# Shaping a nanobody against a DUF5672 protein

The starting design is a 124-residue nanobody that lies across helices and loops of its target, a DUF5672 domain-containing protein from Pseudomonadota. All structures and binding outcomes here are computed, not measured.

Target sequence: MQPKLKLPSVTLITVTSVDIEKTNAALLHCCTCAEFGAVKMLCSQPPRLRHPQIQYIAIPSIDFLGYSRFIIEDLNKFVETEHCLIVQADGFIVDPARWQPRFLKFDYIGAPWPEYVGLNGPGHQRFRFGKNRVGNGGFSLRSKKLLEATAQIRFDQLNLPIKSEDIVICHYYFADLRSAGIRFAPSTLAARFSIEIATGNATLNSVFGFHGKHWLPAVYRAYPWLQV

Starting nanobody: QVQLVESGGGLVQAGDSLRLACAASGITGSIFLMGWFRQAPGKEREYIARIDYDGDSTYYADSVKGRYTISRDNAKNTAYLQMNSLKPEDTANYYCAALVDRPRSTPVGLDVYWGQGTQVTVSS

Numbering runs sequentially along each chain, without an antibody scheme. In the binder's CDR3 loop, L110 nestles against target L28, C31, T32 and H51, while R102 and D111 form salt bridges with target E35 and K4, respectively. CDR1 meets the target loop around L49, and framework residues F37 and Y47 cover target P224 and W225.

## 1. G35A+R102T+L110F+V112G

Binder G35 grazes target W225, R102 pairs with target E35, and L110 and V112 rest on the target helix bearing T32. Would passing over this variant mean missing a better binder?

No, predicted binding falls sharply, and no reliable pose emerges. Phenylalanine may crowd the leucine's site, but the other replacements could share the blame.

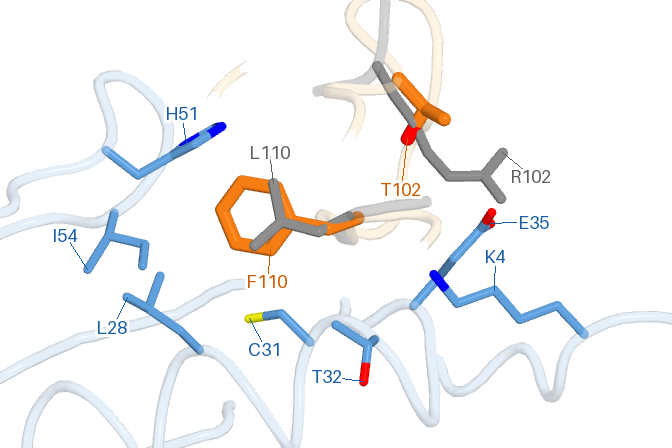
L110F and R102T near target C31, T32 and E35, with old side chains gray, new ones orange and target residues blue. Here and below, any dashes link polar atoms that lie close in one sampled model; the text goes by what most predictions agree on, which may be fewer bonds.

## 2. P103S+R104T+S105P

In CDR3, P103 brushes target Q53, R104 brushes target P52 and Q53, and S105 makes no lasting contact. Would these replacements be worth keeping?

Yes, predicted binding improves, and this becomes the running best. The T104 backbone hydrogen-bonds to target Q53, and binder D101 settles against target H51. S103 and P105 make little or no contact, so moving the proline may help by reshaping the loop.

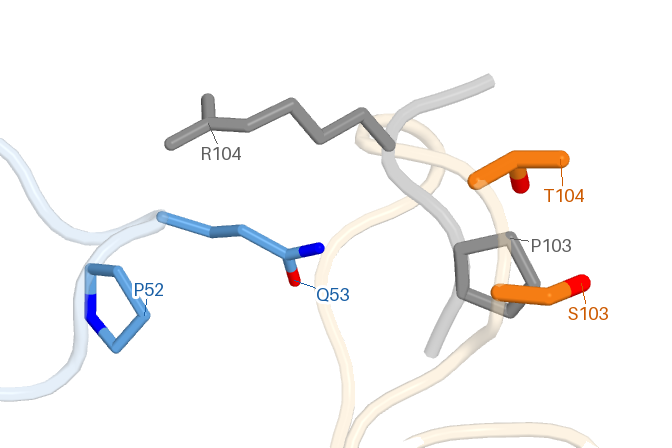
R104T and P103S beside target P52 and Q53.

## 3. F32V+P105Q+G109N+D111H

CDR1's F32 covers target L28 and L49 through P52. In CDR3, P105 skims target Q53, G109 lies near target K4 and C31, and D111 pairs with that lysine. Does this variant gain or lose affinity?

Neither; predicted affinity is about the same, and the running best stays. V32 retains only target L49 and H111 loses the salt bridge, while Q105 and N109 hydrogen-bond to target Q53 and K4, respectively. Gains and losses may cancel.

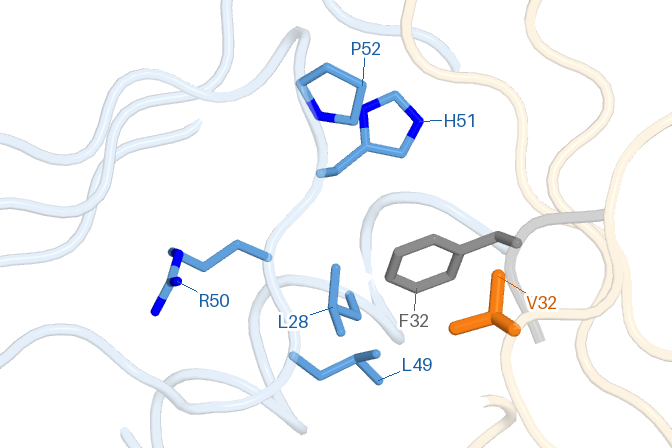
F32V beside target L28, L49 and H51.

## 4. P105N+G109W+D111Y

Binder P105 lightly touches target Q53, G109 sits close to target C31 and A34, and D111 bridges to target K4. Do these replacements tend to improve or spoil binding?

They are predicted to spoil it badly, leaving no dependable pose. All three positions tolerated change in variant 3, so the bulk of the new aromatics, especially tryptophan in place of glycine, is a plausible cause.

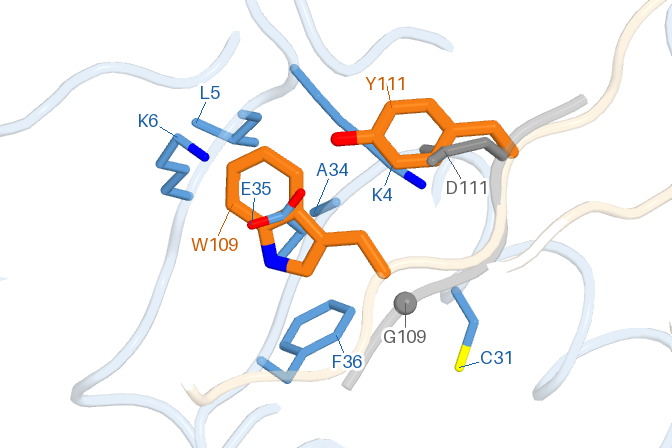
G109W and D111Y laid onto the earlier design's pose, near target K4, C31, A34 and E35.

## 5. L33F+D101Y+P107A

CDR1's L33 contacts target L49 and W225. In CDR3, D101 hydrogen-bonds to target H51 and P107 leans on target E35. Does this combination impair binding?

Yes, predicted binding is severely impaired, and the binder cannot be placed with confidence. The larger rings may fit poorly, or losing proline may loosen the loop; these effects cannot be separated.

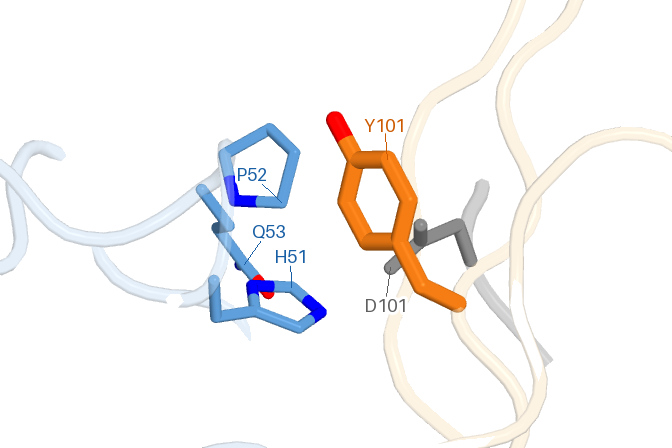
D101Y beside target H51, P52 and Q53.

## 6. R102A

CDR3's R102 lies against target E35 and forms a salt bridge with it. Is the alanine variant a stronger binder than the running best?

No, it is predicted to be roughly equivalent and is not carried forward. A102 loses the bridge and only grazes target Q53. The bridge apparently adds little, perhaps because pairing charges costs them favorable contact with water.

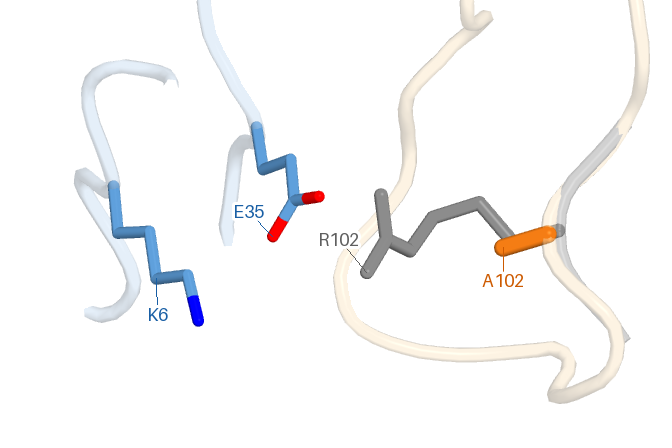
R102A near target K6 and E35.

## 7. F32I+L33M+R50L

Binder F32 spreads over target L28 and the L49 loop, L33 touches target L49 and W225, and the binder's R50, in CDR2, skims target L49. Would skipping this variant mean missing a better binder?

No, predicted binding declines. I32 and M33 hold only target L49, while L50 just reaches target W225 and V228. Thinner packing may contribute, although variant 3 absorbed a similar loss at position 32.

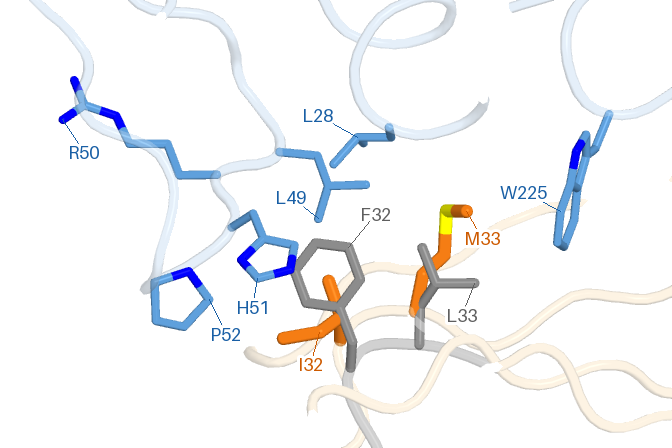
F32I and L33M near target L28, L49, H51 and W225.

## 8. P107R

CDR3's P107 rests against target E35 without offering it a charged partner. Would arginine be worth adopting here?

Yes, modelled binding improves, making this the running best. R107 keeps the packing and adds a salt bridge to target E35, despite the nearby positive charge of target K6. Binder L110 loses contact with target L28 and H51. The longer side chain probably engages this patch better, through charge, packing or both.

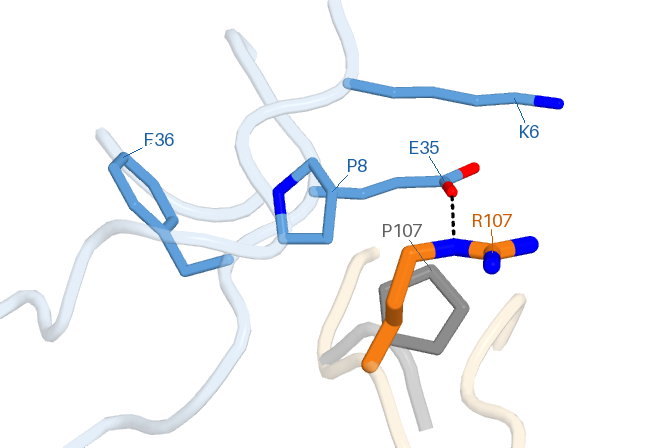
P107R among target K6, P8, E35 and F36.

## 9. S30I+G55A+G109S+D111S

S30 in CDR1 and G55 in CDR2 have no stable target contact. Binder G109 grazes target C31, A34 and E35, and D111 pairs with target K4. Does this variant gain or lose affinity?

It gains predicted affinity and becomes the running best. S109 hydrogen-bonds to target K4 and E35, while S111 gives up the salt bridge. Binder S103 and P105 gain hydrogen bonds to target H51 and Q53, respectively. Since I30 and A55 remain unengaged, the serines are the likelier contributors, though neither is tested alone.

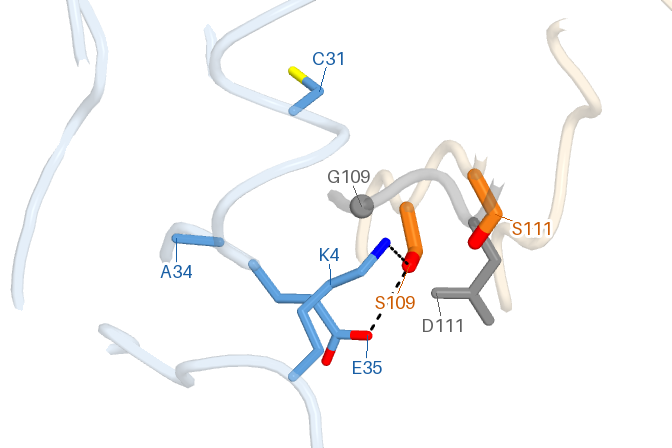
G109S and D111S beside target K4, C31, A34 and E35.

## 10. S103K+T106A+R107Y+L110R

Within CDR3, S103 bonds to target H51, T106 brushes target Q53, R107 pairs with target E35, and L110 sits against target L28, C31 and T32. Is this set likely to improve or spoil binding?

It is predicted to spoil it severely, with no trustworthy pose. Pushing a charged arginine into the leucine's largely nonpolar site could be costly, as could disturbing the polar contacts.

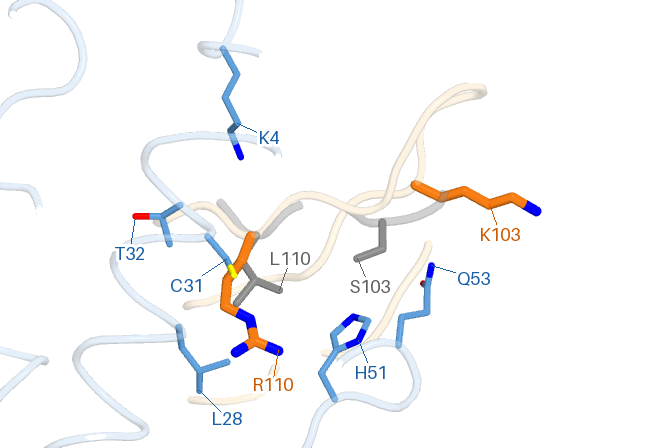
L110R and S103K laid onto the earlier design's pose, near target L28, C31, T32 and H51.

## 11. S109H+L110W+S111G

Binder S109 bonds to target K4 and E35, L110 contacts the target helix around C31, and S111 skims target K4 and T32. Do these replacements impair binding?

Yes, computed binding drops steeply, and the pose is uncertain. Neighboring rings may be too bulky where the binder's backbone approaches the helix, and glycine may add unhelpful flexibility.

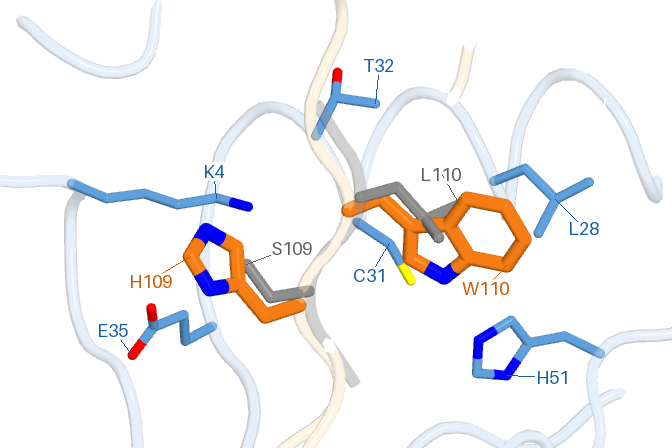
L110W and S109H near target K4, C31, T32 and E35.

## 12. D52S+S57A+L99S+S109T

In CDR2, D52 grazes target R48 and S57 hydrogen-bonds to it. In CDR3, L99 brushes target T32 and S109 bonds to target K4 and E35. Is this variant stronger than the running best?

No, it is predicted to be far weaker. A57 loses the bond to target R48, and binder P105 loses its bond to target Q53. Yet S99 meets target W225, and T109 bonds to target K4, C31 and A34. The lost bonds may matter, but the contacts do not explain so large a decline.

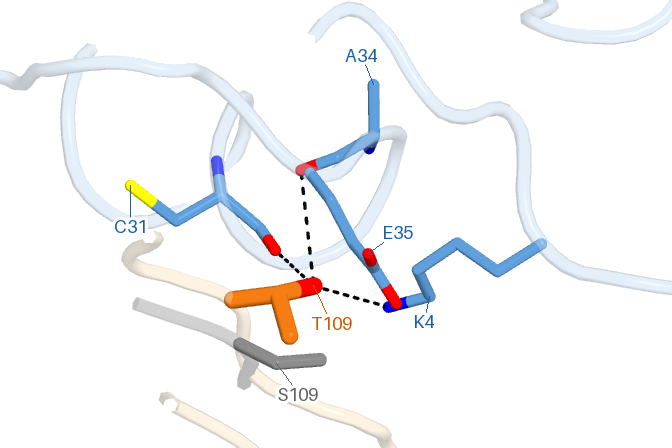
S109T beside target K4, C31, A34 and E35.

## 13. D101G

CDR3's D101 presses against target H51 and hydrogen-bonds to it. Would leaving out this replacement mean missing a better binder?

No, predicted binding declines. G101 makes no lasting contact, and binder S103 also loses its bond to target H51, although binder L110 now touches that histidine. Aspartate probably both holds the histidine and steadies the loop.

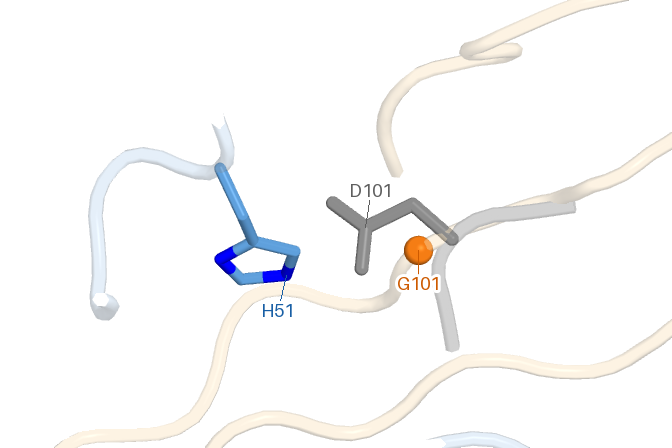
D101G beside target H51.

## 14. T104S+P105S+R107L+V108I

The backbones of binder T104 and P105 bond to target Q53, R107 pairs with target E35, and V108 nestles among target C31, V39, H51, Q53 and I54. Would these replacements be worth keeping?

Not especially; predicted binding barely changes, so the running best stays. S104 preserves its backbone bond, S105 does not, and I108 retains target V39, Q53 and I54. L107 lies against target K6, P8 and E35, so packing may compensate for the lost salt bridge.

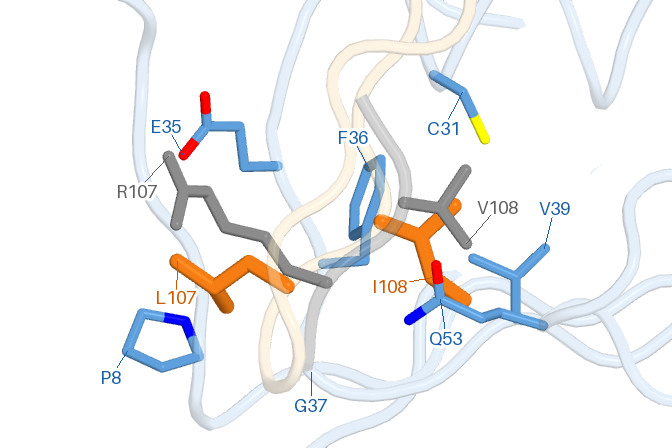
V108I and R107L near target P8, E35, V39 and Q53.

## What this target wants from a binder

Variant 9 is the overall best, carrying P103S+R104T+S105P, P107R and S30I+G55A+G109S+D111S. Its predicted binding is far better than the starting design's, with moderate confidence in the modelled interface.

Final nanobody: QVQLVESGGGLVQAGDSLRLACAASGITGIIFLMGWFRQAPGKEREYIARIDYDADSTYYADSVKGRYTISRDNAKNTAYLQMNSLKPEDTANYYCAALVDRSTPTRVSLSVYWGQGTQVTVSS

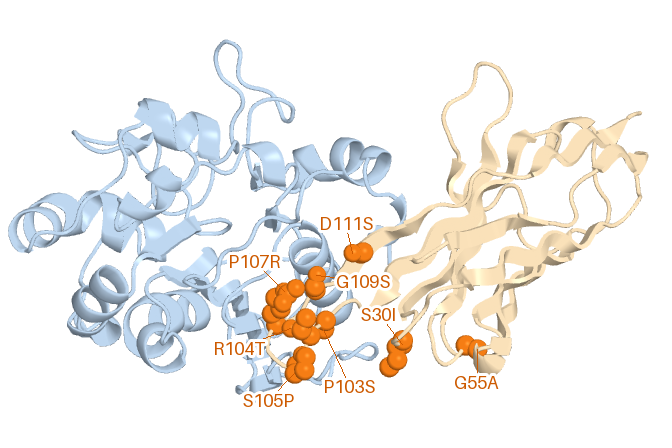
The final complex, with the target pale blue, the binder pale orange and side chains that differ from the start as orange spheres.

The predictions favor an interface led by CDR3. Single replacements support aspartate at binder position 101, facing target H51, and arginine over proline at 107, facing target E35, though leucine may also serve there. Combined replacements suggest a small polar residue at 109, leucine at 110 against the target helix, valine or isoleucine at 108, and a backbone at 104 and 105 that can bond to target Q53.

Around this core, the best model keeps hydrophobic F32 and L33 on target L49, aromatic F37 and Y47 on target P224 and W225, and acidic D54 and polar S57 on target R48. None of these is tested alone.

The predictions disfavor removing the side chain at binder position 101 and, less certainly, placing rings at 109 or 110 or a charge at 110. They show little need for the original salt bridges from binder positions 102 and 111.